# Substitutions in a minibinder against a Corynebacterium YCII-related protein

A methionine on a helix of the target, a YCII-related domain-containing protein from Corynebacterium, marks the site studied here. Polar residues cluster at the start of that helix, and a strand edge and a proline-rich loop lie nearby. The binder is an 86-residue miniprotein. All structures here are computed, and every effect on binding is a prediction drawn from them, not a measurement.

Target sequence: MAVLRFTALVPTAERAGLLDQFTNLADAMAARGTFSSAGITMVDSPAAGGPVDAQLRETYRMQHDEMDMEDAEVVDIEVTPHDYTGSINELAMWFARLLTPPATLPAEAALRENDELFEVADTYPWMVQVHP

Starting binder sequence: RKYPYVAFRITNPEAGVTLEISESGARVEYHSPRGPSEEIREALEQLREVAERLREALRNRASEEEIHALFNQIDALLLRIAELAQ

Here is the predicted structure of the unmutated complex.
Amino acid sequence: MAVLRFTALVPTAERAGLLDQFTNLADAMAARGTFSSAGITMVDSPAAGGPVDAQLRETYRMQHDEMDMEDAEVVDIEVTPHDYTGSINELAMWFARLLTPPATLPAEAALRENDELFEVADTYPWMVQVHP
Amino acid sequence: RKYPYVAFRITNPEAGVTLEISESGARVEYHSPRGPSEEIREALEQLREVAERLREALRNRASEEEIHALFNQIDALLLRIAELAQ
Repeated sequence: MAVLRFTALVPTAERAGLLDQFTNLADAMAARGTFSSAGITMVDSPAAGGPVDAQLRETYRMQHDEMDMEDAEVVDIEVTPHDYTGSINELAMWFARLLTPPATLPAEAALRENDELFEVADTYPWMVQVHP
Repeated sequence: RKYPYVAFRITNPEAGVTLEISESGARVEYHSPRGPSEEIREALEQLREVAERLREALRNRASEEEIHALFNQIDALLLRIAELAQ
């Protein structure tokens, strides 16, 4: 069963909104027939306090004039698609766009409009592990 | 323009591979204490080449069909590396 695990640095106050964004994208993709459904979970990351946590915070500082993200914590966001026959790495790219600049467009339009990934700072510094 | 940090960084633990695509290029890292076999080294080289083609395709706004095909090749190469590593 394919699983994506994103590890991201997120302000505590923004966790619920980010979970909603992941859920909304998953629902939009299911409505388009990309998969029948996708499970989305968000939990505190076991990486908290360790080298991954430090790396994500350094990435944020380098992208934001050496400022620290305030009241931030490291979370794991798992995406579990069901009946997905496409590329799991491509799916990872689409969900990762939620962690770059925020999208205010409908999820379907966001899928079509996010083609400048290489030129923007992360909104939430992140990494992803892909389990096909 | 800001510092373009890794726009796309994916780790496949079964293959022991991290794939990075950024403004500066595509990179493939292999995580094994013994290093890659000849077959794995060849597959890693192919993976880097396909990843660079994907990077160029994304920058040039290639068709969805071309993007899907490149990702399918990446998936196949990662699966092959994972199988060879066993």

In the starting model, binder F8, L58 and F71 rest against target M93. Binder I10 packs on target N89, A92, V128 and V130, while binder T11 pairs its backbone with the target strand. On the binder's second helix, H68 hydrogen-bonds to target E90, and D75 to target S87, N89 and the I88 backbone.

All substitutions are in the binder, and each trial is built on and compared with the best design so far.

## Trial 1: I10->Y/L58->S/F71->Y

The I10->Y/L58->S/F71->Y variant is expected to bind much more weakly than the starting design. No reliable pose emerges. Three hydrophobic contacts change together, including those of L58 and F71 with target M93, so no single substitution can be blamed. All are discarded.

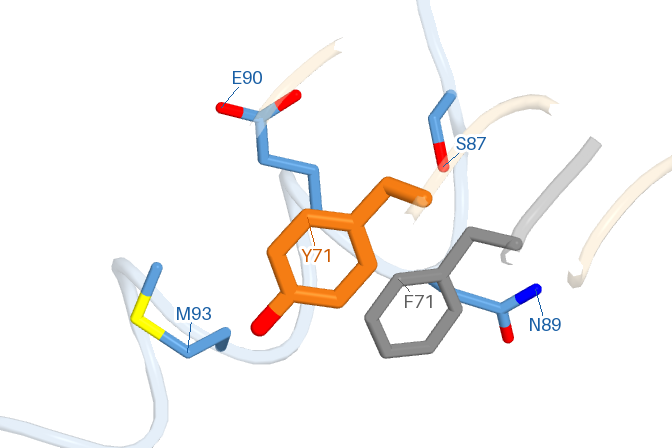
F71->Y beside target S87, N89, E90 and M93, with the old side chain gray, the new one orange and target residues blue. Throughout, dashed lines are the polar contacts of just the one model drawn; some don't hold up in repeat predictions, and the text doesn't count them.

## Trial 2: Y5->R/D75->F

Once Y5->R/D75->F is introduced, predicted binding becomes far weaker. The model cannot place the binder with confidence. Loop residue Y5 only grazes the target, whereas phenylalanine cannot make the hydrogen bonds of D75, which makes that substitution the likelier cause. The starting design stays.

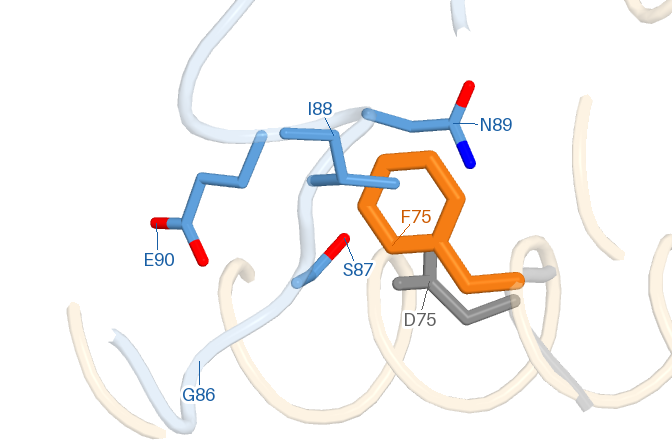
D75->F, laid onto the earlier pose, near target S87, I88 and N89.

## Trial 3: A7->S/F8->L/D75->G

For A7->S/F8->L/D75->G, the predicted effect on binding is unfavorable. S7 remains peripheral and L8 still packs on target M93, but G75 has no side chain to bond with target S87, I88 and N89. The pose shifts, and binder P13 leaves target Q129. The lost hydrogen bonds plausibly contribute, and the variant is dropped.

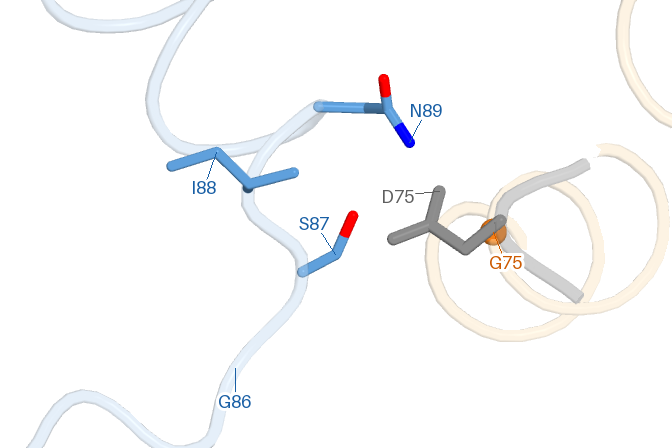
D75->G near target G86, S87, I88 and N89.

## Trial 4: F71->R

The F71->R variant is expected to show far weaker binding than the best design so far and is rejected. It has no dependable pose. The original ring lies across target S87, N89, E90 and M93, and a flexible, charged side chain apparently cannot replace that packing, even with acidic E90 nearby.

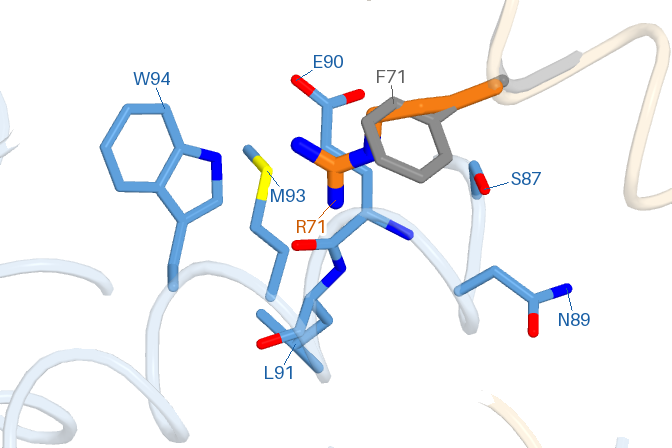
F71->R, laid onto the earlier pose, with target S87, N89, E90 and M93.

## Trial 5: L58->M

With L58->M, the binder is predicted to be neither tighter nor weaker. Leucine on the first helix packs on target M93, while methionine only brushes it. This contact seems to tolerate some loosening when the side chain stays hydrophobic. L58 is retained.

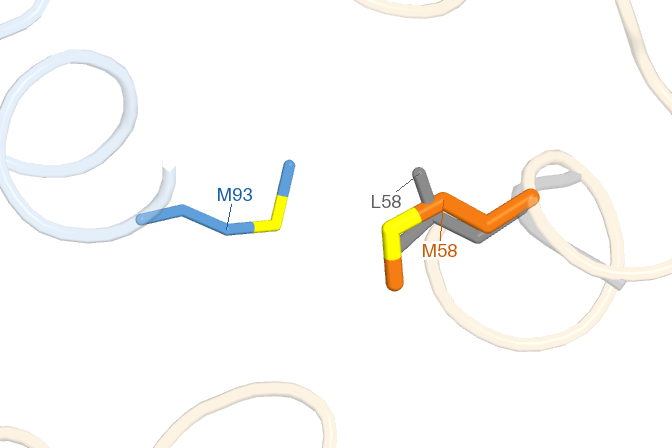
L58->M beside target M93, with the old binder laid onto the new pose.

## Trial 6: Y5->W/T11->V/F71->H

The computed verdict on Y5->W/T11->V/F71->H is strongly unfavorable, and none is kept. The pose is uncertain. T11 bonds to target V128 and V130 through its backbone, which valine could also do. The smaller, more polar ring at position 71 is a plausible cause, though it is not tested alone.

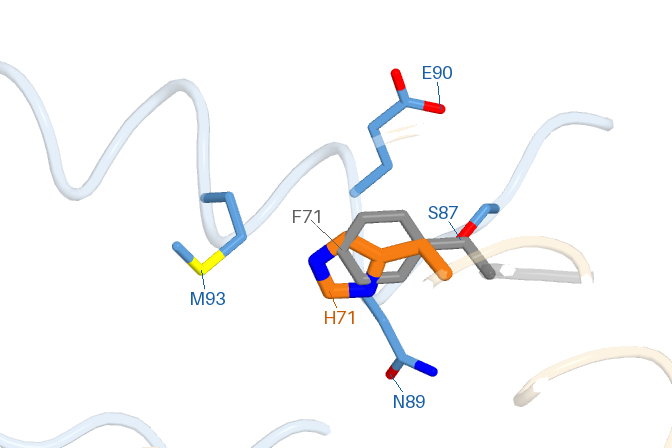
F71->H against target S87, N89, E90 and M93.

## Trial 7: S22->H/D75->S

The S22->H/D75->S variant should, by prediction, bind much more weakly, and it is set aside. No credible complex forms. S22, on the second strand, has no steady target contact to lose. Serine at position 75 is shorter than aspartate and uncharged, so it probably cannot bridge target S87, N89 and the I88 backbone.

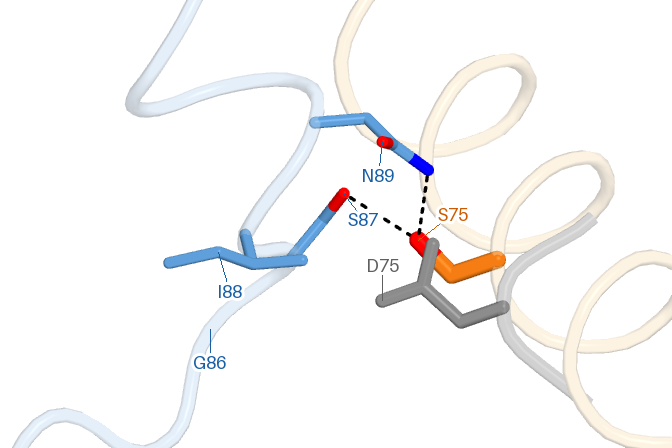
D75->S near target S87, I88 and N89.

## Trial 8: F8->I/R9->E/I10->K

Once F8->I/R9->E/I10->K is introduced, the modelled binder becomes far weaker. The pose moves, I8 meets target N89 instead of M93, and neither E9 nor K10 holds a contact. Binder T11 loses its backbone bonds to target V128 and V130. Lysine in place of a residue packed against valines may help unseat the strand. The starting design stands.

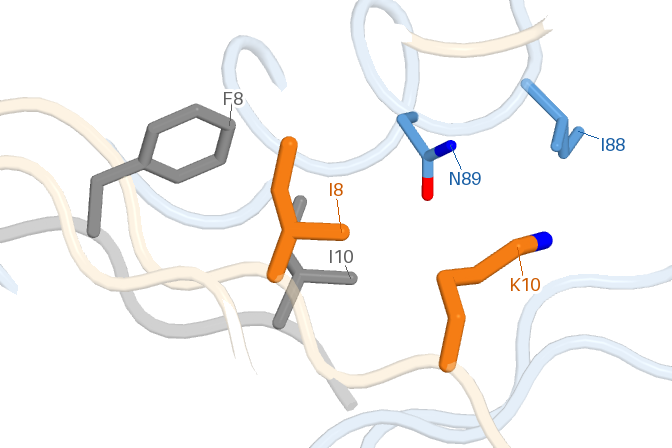
I10->K and F8->I near target I88 and N89, with the old binder laid onto the new pose.

## Trial 9: K2->N/N12->V

For K2->N/N12->V, the binding prediction is unfavorable. Position 2 stays clear of the target. V12 gains packing on target P132 and binder E14 bonds to target H131, while binder T11 loses its packing on target Q129. These mixed changes do not clearly explain the decline, and neither substitution is kept.

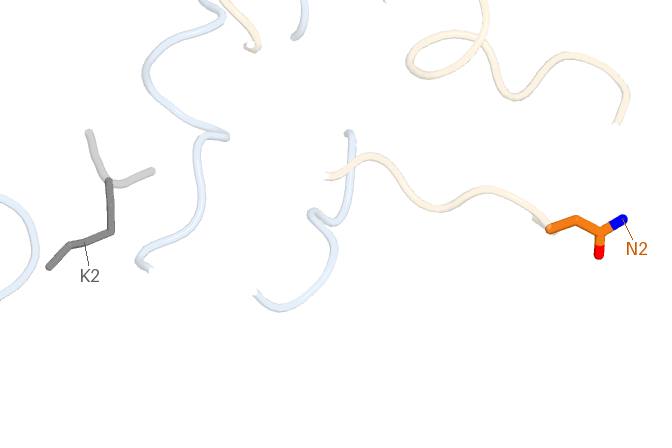
K2->N, with the old binder laid onto the new pose and no target residue close enough to draw.

## Trial 10: V6->N

The V6->N variant is expected to bind more strongly and becomes the best design so far. Valine in this loop has no steady contact, whereas asparagine lightly touches target T100, E119 and V120. Binder F8 also gains packing on target A96. A polar side chain may suit these partly polar surroundings, although the new contacts are sparse.

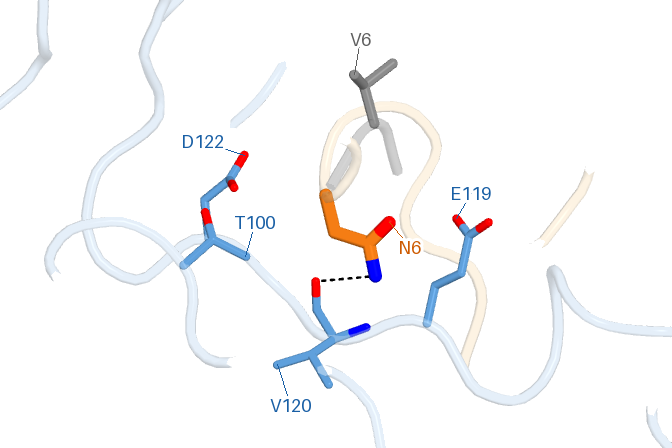
V6->N near target T100, E119, V120 and D122, with the old binder laid onto the new pose.

## Trial 11: F8->M/L58->Y/D75->G

Adding F8->M/L58->Y/D75->G makes the binder far weaker in prediction. Its placement is unreliable. The variant alters two residues that pack on target M93 and again removes the D75 hydrogen bonds, so the causes cannot be separated. The N6 design stays.

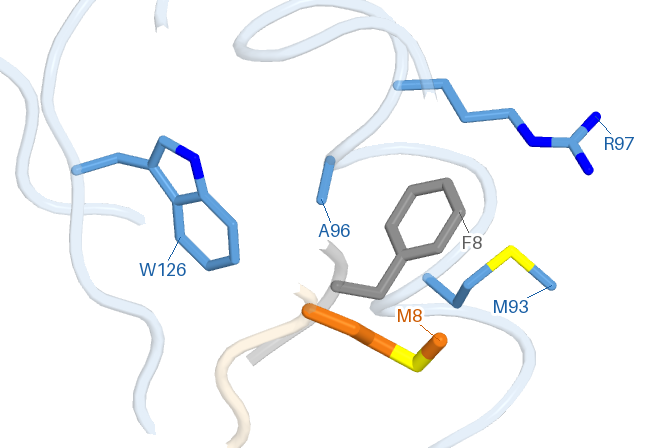
F8->M with target M93, A96, R97 and W126.

## Trial 12: A7->R/I10->V

The computed verdict on A7->R/I10->V is favorable, and both are carried forward. Alanine only skims target W126, but R7 forms a salt bridge with target D122. The smaller V10 keeps target V128 and V130 while releasing N89 and A92. In the shifted pose, binder N6 bonds to the target T100 backbone and binder F8 leaves target A96. Charge pairing may help, but neither substitution is isolated.

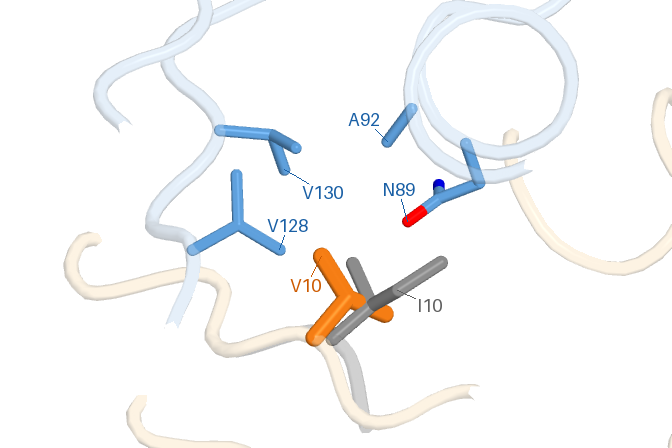
I10->V with target N89, A92, V128 and V130.

## Trial 13: F71->I/N72->T

The F71->I/N72->T variant is expected to bind far more weakly and is discarded. I71 keeps target E90 and M93 but misses S87 and N89, and T72 loses a marginal contact. The pose shifts, breaking the bonds from binder D75 to the target I88 backbone and from binder N6 to target T100. A branched side chain seems to cover too little of this patch.

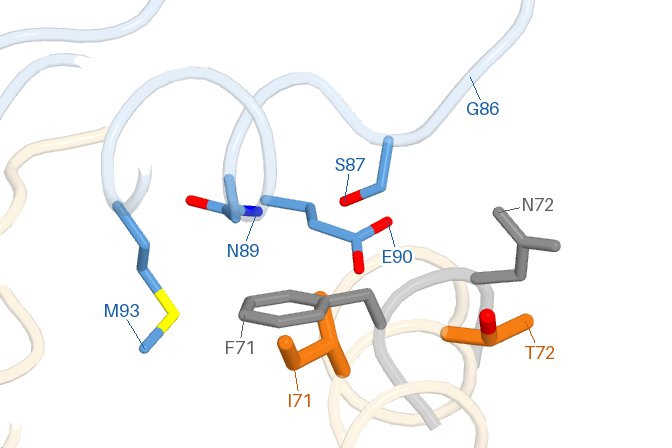
F71->I and N72->T near target G86, S87, N89, E90 and M93.

## Trial 14: R1->S/Y5->L/S24->R

Once R1->S/Y5->L/S24->R is introduced, the binder is predicted to become tighter, and all three are kept. S1 makes no steady contact, while L5 forms a backbone hydrogen bond with target A103. R24 reaches from a previously unengaged loop position to pack on target D115 and E119, forming a salt bridge with E119. As the pose adjusts, binder N12 bonds to target N89. Arginine suits this acidic patch, but the gain belongs to the set.

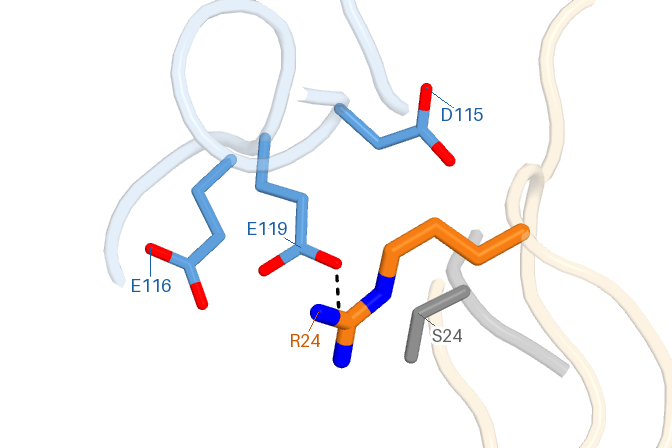
S24->R beside target D115, E116 and E119.

## Trial 15: F71->K

For F71->K, the predicted effect is strongly unfavorable, so F71 stays. As with arginine, no trustworthy pose results. The contacts gained in the binder's loops apparently cannot compensate for exchanging the ring on target M93 for a charged chain.

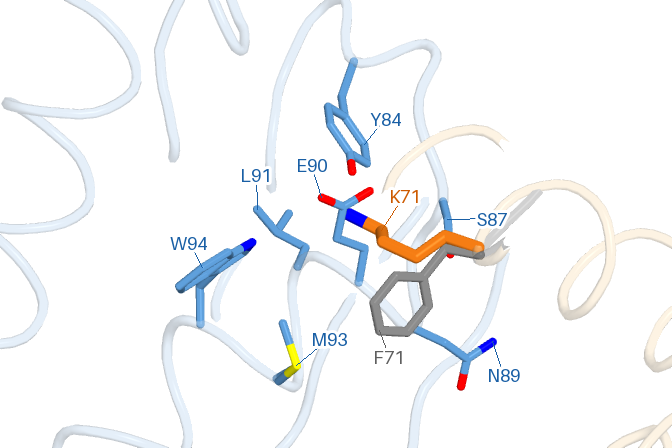
F71->K, laid onto the earlier pose, with target S87, N89, E90 and M93.

## Trial 16: F71->V

The F71->V variant is expected to show much weaker binding and is rejected. Valine reaches only target E90, giving up S87, N89 and M93. Farther away, binder L5 loses its bond to target A103. Hydrophobicity alone appears insufficient at position 71 without the breadth of a ring.

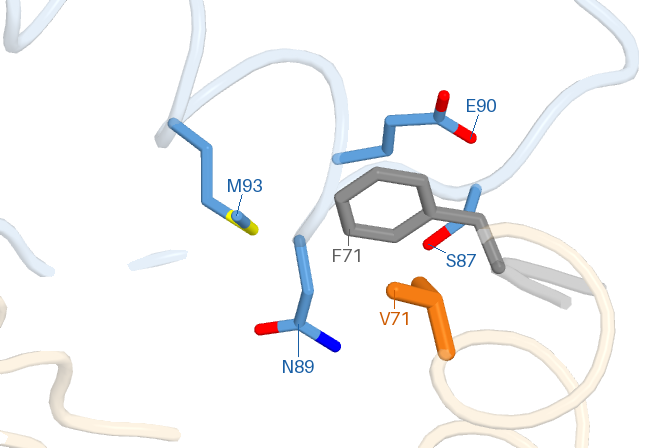
F71->V with target S87, N89, E90 and M93.

## Trial 17: P13->N

With P13->N, the modelled binder becomes weaker. Proline, just past the first strand, packs on target Q129 and H131, and asparagine trades this for a hydrogen bond to Q129. Binder V10 also leaves target V130, and binder N12 loses its bond to target N89. The rigidity of proline may keep the strand aligned, and P13 is retained.

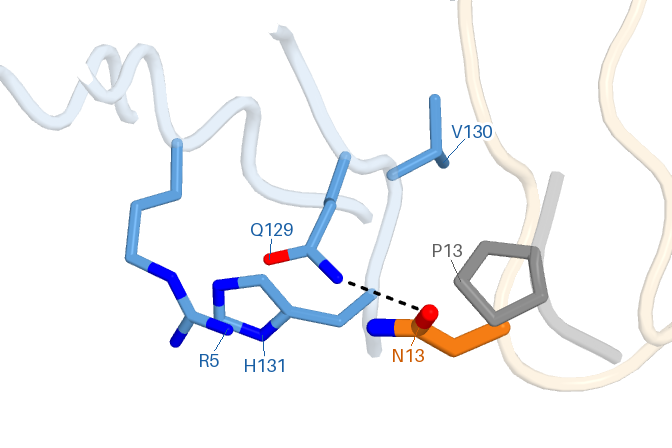
P13->N near target Q129, V130 and H131.

## Trial 18: N12->Y/F71->M

The computed verdict on N12->Y/F71->M is strongly unfavorable. Y12 exchanges the hydrogen bond to target N89 for packing on V130. M71 keeps target N89, E90 and M93 but not S87. The pose shifts, and binder L5 and N6 lose their bonds to the target loop. Either substitution could be responsible, and both are dropped.

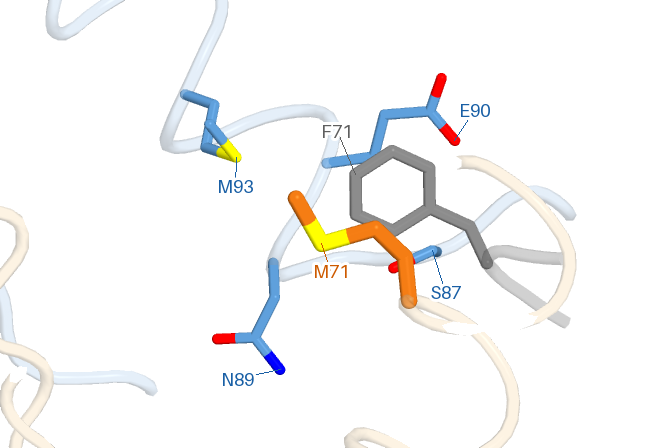
F71->M with target S87, N89, E90 and M93.

## Trial 19: K2->W/R7->K/N72->Y

The K2->W/R7->K/N72->Y variant is expected to bind more weakly and is not kept. W2 grazes target R97, and Y72 packs on target G86 and bonds to the T85 backbone. However, K7 fails to keep the salt bridge with target D122, and binder N6 and N12 lose contacts. These losses may outweigh the additions.

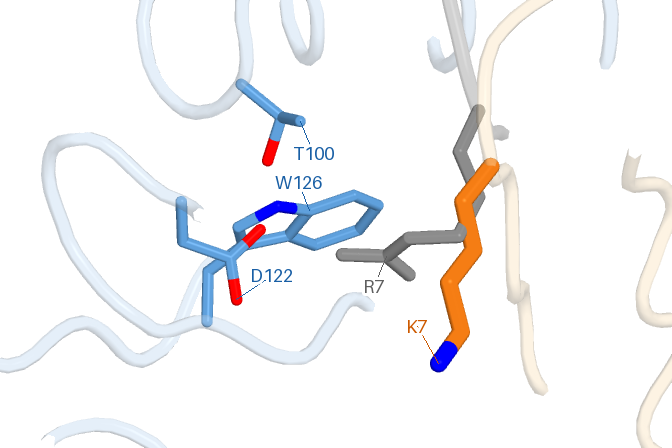
R7->K near target T100, D122 and W126.

## The final design and what the target wants

The overall best is the design from trial 14, carrying R1->S/Y5->L/V6->N/A7->R/I10->V/S24->R. It has a confidently modelled interface and is predicted to bind far better than the start.

Final binder sequence: SKYPLNRFRVTNPEAGVTLEISERGARVEYHSPRGPSEEIREALEQLREVAERLREALRNRASEEEIHALFNQIDALLLRIAELAQ

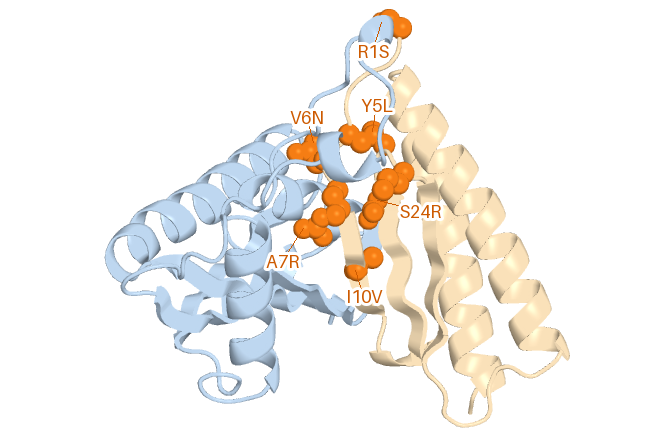
The whole final complex, with the target pale blue, the binder pale orange and the side chains that differ from the start as orange spheres.

The predictions favor phenylalanine at binder position 71, spanning target S87, N89, E90 and M93. Every variant that replaces it fares far worse, including the single substitutions to arginine, lysine and valine. They also favor aspartate at 75 for hydrogen bonds at the start of the target helix, although it is only ever changed alongside other residues. Hydrophobic F8 and L58 complete the packing on target M93, with methionine tolerated at 58.

Along the target strand, the models favor a compact hydrophobic residue at binder position 10, intact backbone pairing at 11, asparagine at 12 and proline at 13. The predicted gains come with loop changes: asparagine at 6 by target T100, a backbone bond from 5 to target A103, and arginines at 7 and 24 facing target D122 and E119. Only V6->N is shown to help on its own.

The predictions argue against smaller or charged residues at 71, removing the carboxylate at 75, and placing charge against the target's strand valines. New contacts at the edge tend not to pay when established ones are lost.